Scientist: The target is a putative acyl carrier protein homolog from Mycoplasmatota.

Target sequence: MNVRDVILKELRKFSNKEISDDSNIKDLNIDSLDLLQLVVTLEKNMQISISDEELLSIKTVKDIINIINKKKN

Starting nanobody: QVQLQESGGGLVQPGGSLRLSCIASGRNFRVRFMGWFRQVPGKERTFVSGIIWIDDSLYYVNSVKGRFTISRDRAKNTVYLQMNSLKPEDTAVYYCAALVAGSTGLYWGQGTQVTVSS

Predicted complex (target, then binder):
């Protein structure tokens, strides 16, 4: 399973809207608590740590993908 | 390691008020979330209110909206719960909970009893 597919799968748990890499997280009806829950799940499943600065920087789905990809290197 | 210490519980008449406080202490930790849960004997702990630490987003269970106000002192890693217009149904042990960076689970305080009775 690639990183993008895992992230999209987790996002589907919080939103029934059409999701693309350019989708703004707020436009998906994903609030700050939902995003924190997503991040904690991704940290656990992928054995990574996301900083507070990275968490605050998330605006789009692509932002999440990029952060995770950098951590997986 | 993070430790949570609640205070402010007690006995109050219906319609009264209480203010709960919880301080998080320890070495080299960053709070991501702090909030309050409550538990009635024989039932599971349930969410009451919380704050997302990095952006100050506030959350309340519907039954307390308009009556309870959560706030924080970011510098002291302290969360407060102002509980107004208290009802007998609010009677419970109130637990402080915190999620810190790097943890997958919540840290819990020891609990403080809130009793609303005539």
């Amino acid at each position: 399973m690639n990183v993008r597919d895992v992230i999209l799968k987790e996002l589907r748990k919080f939103s029934n809207k059409e999701i693309s890499d350019d989708s703004n997280i707020k436009d998906l009806n994903i609030d700050s608590l939902d995003l924190l829950q997503l991040v904690v799940t991704l940290e656990k499943n992928m054995q990574i740590s996301i900083s507070d600065e990275e968490l605050l920087s998330i605006k789009t789905v692509k932002d999440i993908i990029n952060i995770i990809n950098k951590k997986k290197n | 390691q993070v430790q949570l210490q609640e205070s402010g519980g007690g006995l109050v008449q219906p319609g009264g008020s209480l203010r709960l406080s919880c301080i998080a202490s320890g070495r080299n930790f960053r709070v991501r979330f702090m909030g309050w849960f409550r538990q009635v004997p024989g039932k599971e702990r349930t969410f009451v209110s919380g704050i997302i630490w990095i952006d100050d987003s506030l959350y309340y269970v519907n039954s307390v909206k308009g009556r309870f106000t959560i706030s924080r002192d970011r510098a002291k890693n302290t969360v407060y719960l102002q509980m107004n217009s208290l009802k007998p149904e609010d009677t419970a042990v109130y637990y402080c909970a915190a999620l810190v960076a790097g943890s997958t689970g919540l840290y819990w305080g020891q609990g403080t009893q809130v009793t609303v009775s005539s």

Colleague: Every structure and binding outcome here comes from computation, not from experiment.

Scientist: The first round makes F33→I and Y59→D in the binder, numbering sequentially along the chain. What happens?

Colleague: The modelled interaction gets much weaker, with no reliable pose. In CDR1, F33 only grazed target L36. In CDR2, Y59 lay against target D31 and L33, hydrogen-bonding to both. An aspartate there may repel D31, but either edit could be responsible.

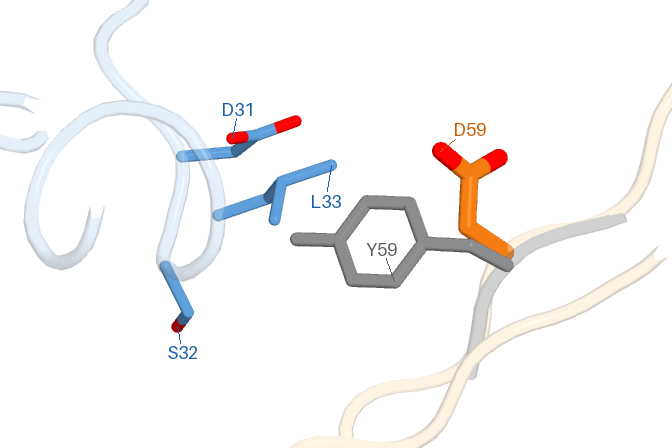
Y59→D laid onto the earlier pose near target D31, S32 and L33, with the old side chain gray, the new one orange and target residues blue. Dashes in these pictures mark polar contacts in a single prediction; only those that persist from model to model count as bonds in the text.

Scientist: What about R32→Q, L99→A and S103→D?

Colleague: They are strongly disfavored by the calculation, which finds no convincing pose. Binder R32 formed salt bridges with target E43 and D52, touched L36 and hydrogen-bonded to the I50 backbone. In CDR3, L99 rested on target L36 and S103 brushed V40. Trading positive charge for negative plausibly suits this acidic surface poorly.

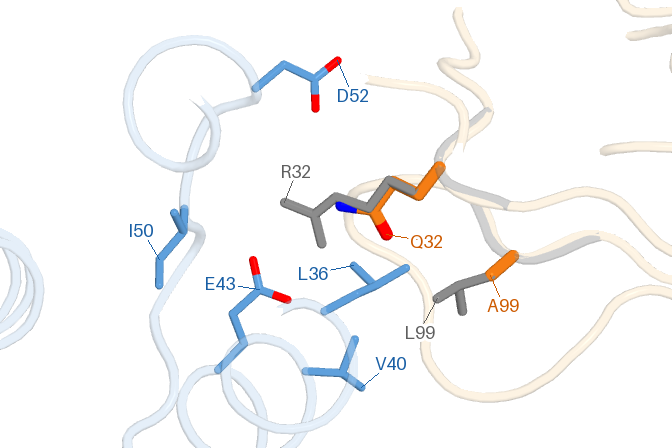
R32→Q and L99→A laid onto the earlier pose near target L36, V40, E43, I50 and D52.

Scientist: And I54→V with A101→R?

Colleague: That pair is expected to enhance affinity, and it becomes the parent. In CDR2, valine keeps isoleucine's contacts with target D52, L55 and L56. Alanine 101 had no steady partner, whereas arginine hydrogen-bonds to target S49 and the I50 backbone and leans on S51. That reach probably helps, although binder R30 loses its salt bridge to D52.

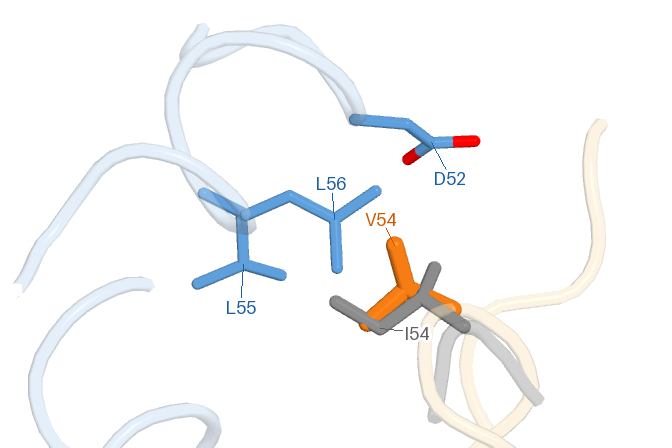
I54→V beside target D52, L55 and L56.

Scientist: Next come V54→Y, L99→K and R101→I.

Colleague: These are predicted to be very harmful. Tyrosine touches the same target residues as valine, but lysine leaves target L36 for V40, and isoleucine cannot make arginine's hydrogen bonds. Binder T104 also loses contact with V40. The missing bonds and a charge beside hydrophobic residues are both plausible costs.

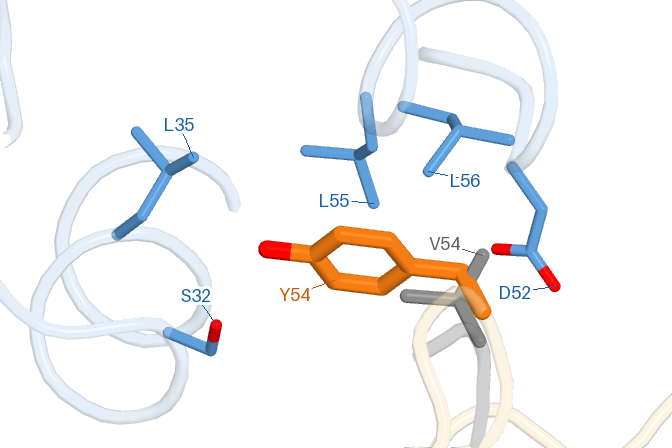
V54→Y among target S32, L35, D52, L55 and L56.

Scientist: How do D55→S, Y59→V and L106→F fare?

Colleague: The modelled interaction gets stronger, so all three carry forward. Serine 55 gives up a hydrogen bond to target S32, and valine 59 keeps only a contact with target D31. Phenylalanine 106 reaches target Q37, where leucine had no steady contact, while binder F33 and framework F47 settle against target L33. Better burial of that leucine may outweigh the lost bonds and a few lost contacts elsewhere, though no single edit can take the credit.

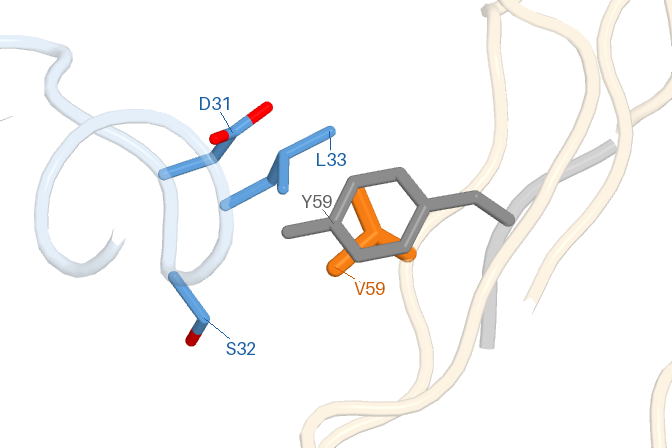
Y59→V near target D31, S32 and L33.

Scientist: Suppose we make V54→S and R101→D.

Colleague: The combination is computed to be highly unfavorable. Serine keeps target D52 but loses the hydrophobic contact with L56. Aspartate drops the bond to target S49 and sits near E43, where like charges should repel. Binder R32 also loses its bond to the target backbone.

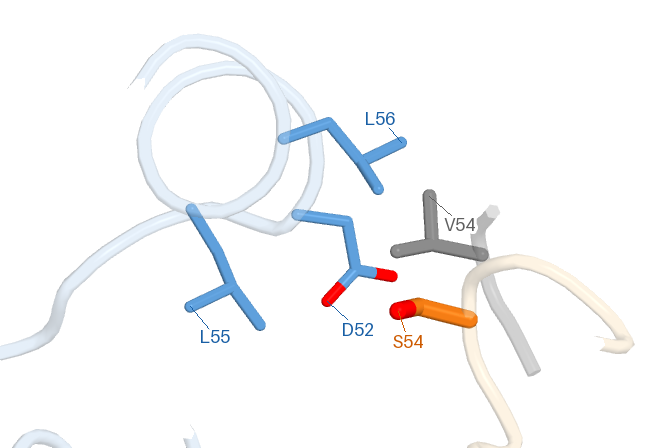
V54→S beside target D52, L55 and L56.

Scientist: What does T104→Y do alone?

Colleague: It is predicted to be helpful and joins the parent. Threonine at this CDR3 position touched only target K44, while tyrosine spans V40, E43 and K44. Its broad ring probably covers both the valine and the nonpolar stems of the charged side chains along that helix.

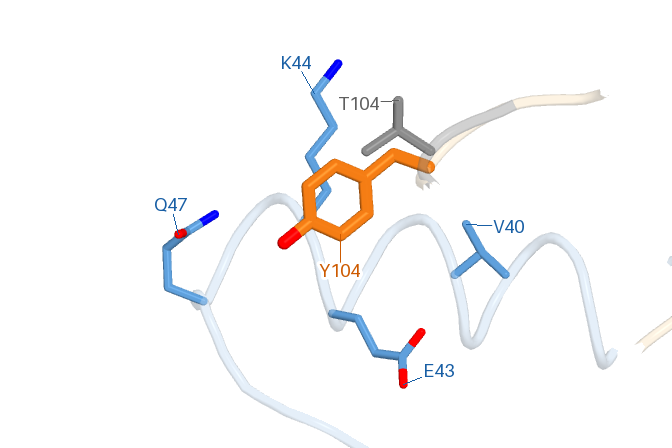
T104→Y with target V40, E43, K44 and Q47.

Scientist: And V31→P in CDR1?

Colleague: This is expected to reduce affinity, so valine stays. Neither residue has a steady target contact, so contacts don't explain it. Proline might constrain the loop carrying binder R32 and F33.

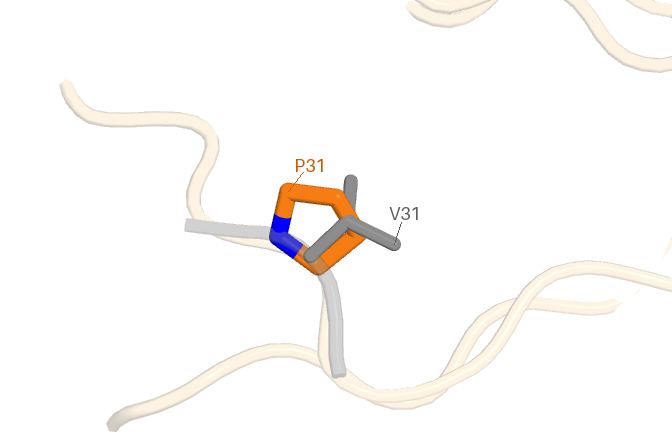
V31→P, with no target residue close enough to draw.

Scientist: What about its neighbor, R30→K?

Colleague: The swap is predicted to be harmless but no real gain, and the parent keeps arginine. By now R30 has no steady partner on the target, and lysine preserves the charge without finding one.

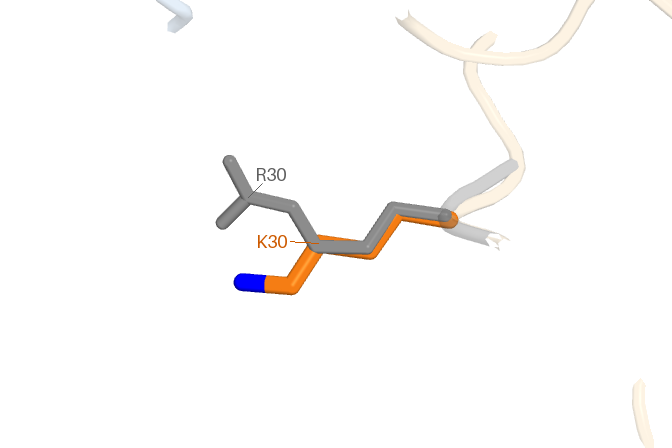
R30→K, with no target residue in drawing range.

Scientist: The next round has F33→Y, V54→W and L99→I.

Colleague: The modelled interaction gets far weaker. Tyrosine touches target L36 as well as L33, and isoleucine stays on L36, but tryptophan only skims D52 and L56, where valine sat closely. Binder I52 loses target L33, and R101 loses its backbone bond. The added bulk may unseat the loops.

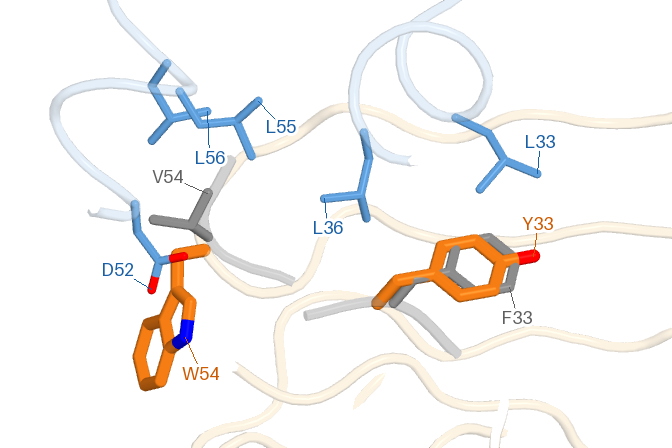
F33→Y and V54→W near target L33, L36, D52, L55 and L56.

Scientist: Does L58→T change anything?

Colleague: It is computed to be about neutral and isn't kept. Neither side chain at this CDR2 position steadily touches the target, which probably explains the tolerance.

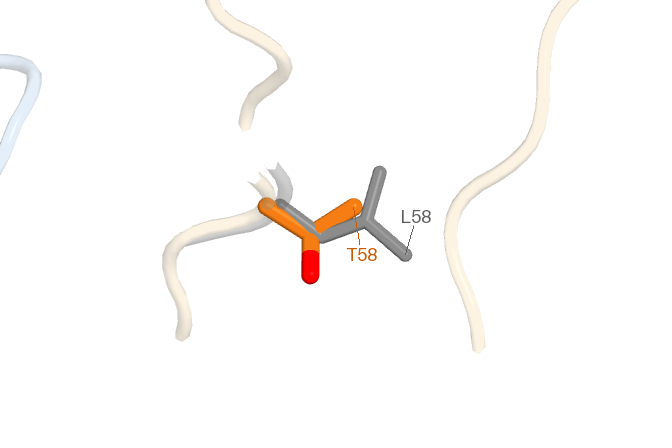
L58→T, with no target residue near enough to show.

Scientist: Then R32→S, F33→L and L99→T?

Colleague: The calculation heavily disfavors them and yields no dependable pose. In the parent, binder R32 pairs with target E43 and bonds to the I50 backbone, F33 covers target L33, and R32 and L99 both touch L36. Shrinking all three likely removes too much of the central interface.

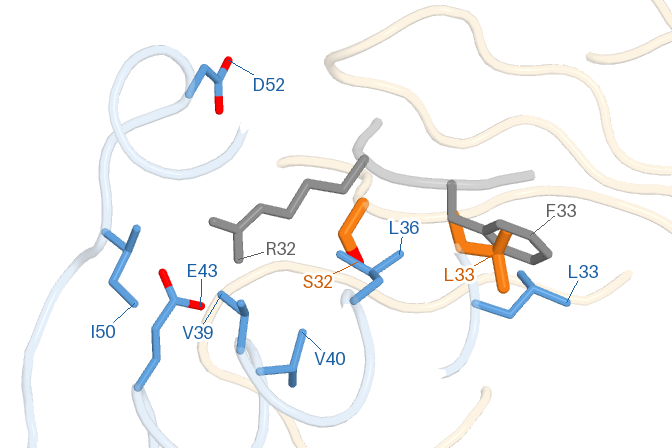
R32→S and F33→L with target L33, L36, V39, V40, E43, I50 and D52.

Scientist: How about R101→P by itself?

Colleague: It is expected to reduce affinity sharply. Proline cannot donate hydrogen bonds to target S49 or I50 and merely grazes E43. Binder Y104 slips off target V40, and a new backbone bond from binder G102 to E43 fails to compensate. This supports a role for arginine, though proline may also distort CDR3.

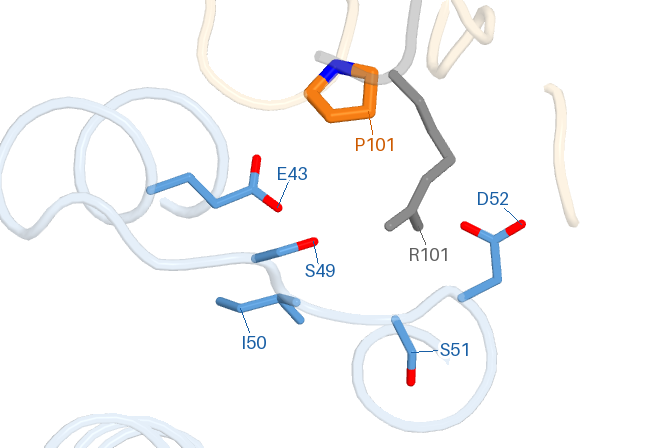
R101→P near target E43, S49, I50, S51 and D52.

Scientist: What if V59→Y, R101→A and Y104→T restore those starting residues?

Colleague: Together they are computed to be strongly unfavorable. Tyrosine 59 hydrogen-bonds to target S32, but alanine loses the bonds to S49 and I50, and threonine retains only K44. That fits the earlier single edits at 101 and 104, without settling the effect of 59.

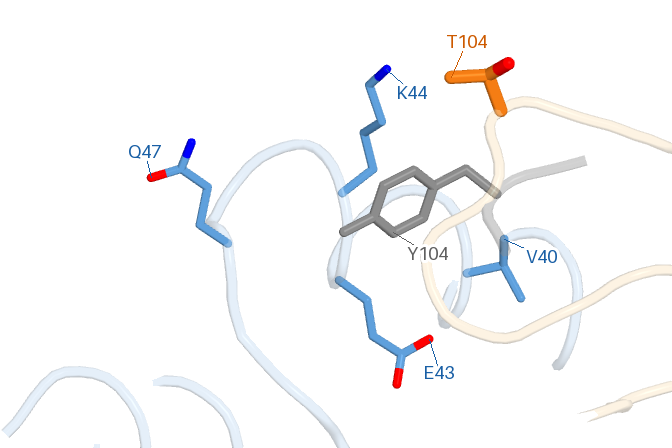
Y104→T with target V40, E43, K44 and Q47.

Scientist: And F33→L on its own?

Colleague: That edit is predicted to be very harmful. Leucine still touches target L33 and adds L36, and binder R32 gains a salt bridge to D52. Yet binder I52 loses target L33, V59 loses D31, and R101 loses its backbone bond. The phenyl ring may hold the surrounding residues in position.

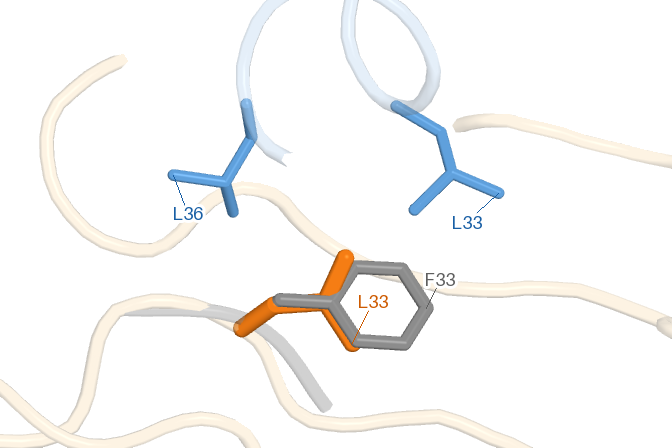
F33→L beside target L33 and L36.

Scientist: What follows from I52→M, S57→T and Y104→L?

Colleague: The modelled interaction gets much weaker. Methionine keeps isoleucine's contacts with target S32, L33 and L36, but threonine loses serine's hydrogen bond to S32, and leucine reaches K44 without V40 or E43. Binder R101 again loses its backbone bond. These losses probably add up, though their shares are unknown.

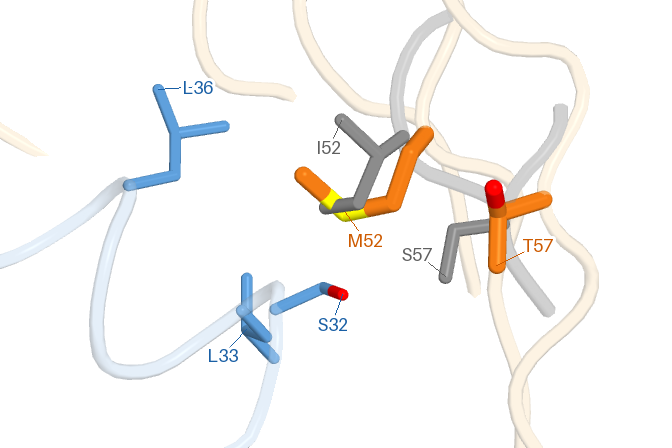
I52→M and S57→T near target S32, L33 and L36.

Scientist: Which design comes out best overall?

Colleague: The one carrying I54→V, D55→S, Y59→V, A101→R, T104→Y and L106→F. Its modelled interaction is far stronger than the start's, and its interface is confidently predicted.

Final sequence: QVQLQESGGGLVQPGGSLRLSCIASGRNFRVRFMGWFRQVPGKERTFVSGIIWVSDSLVYVNSVKGRFTISRDRAKNTVYLQMNSLKPEDTAVYYCAALVRGSYGFYWGQGTQVTVSS

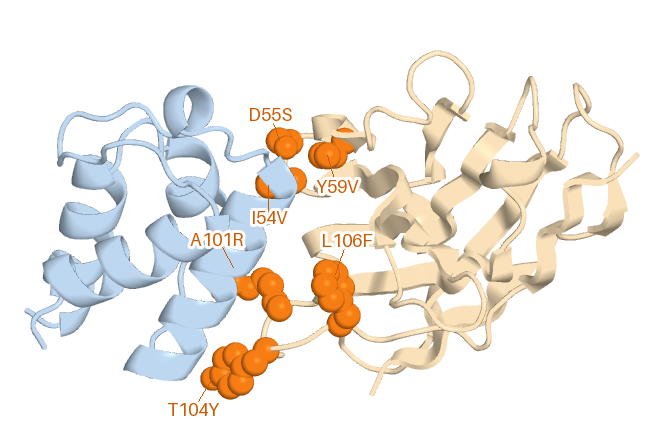
The final complex, with the target pale blue, the binder pale orange and side chains that differ from the start as orange spheres.

Scientist: So what does this target want from a binder?

Colleague: The predictions favor hydrophobic cover for target L33 and L36, supplied by binder F33, F47, I52 and L99. They favor arginines at binder 32 and 101, reaching target E43, S49 and the I50 backbone, and tyrosine at 104 across target V40, E43 and K44. Around the edge, compact binder V54 meets target D52 and L56, S57 bonds to S32, V59 touches D31, and F106 rests on Q37.

Single edits argue against leucine at binder 33 and proline at 31 or 101, while 30 and 58 tolerate the swaps tried. With less certainty, since the edits came in groups, the predictions also disfavor acids facing target D31 or E43, shortening binder R32, replacing L99, and putting serine or a large ring at 54. An extra salt bridge from binder R32 to target D52 is not enough on its own, as it appears in several designs predicted to be much weaker.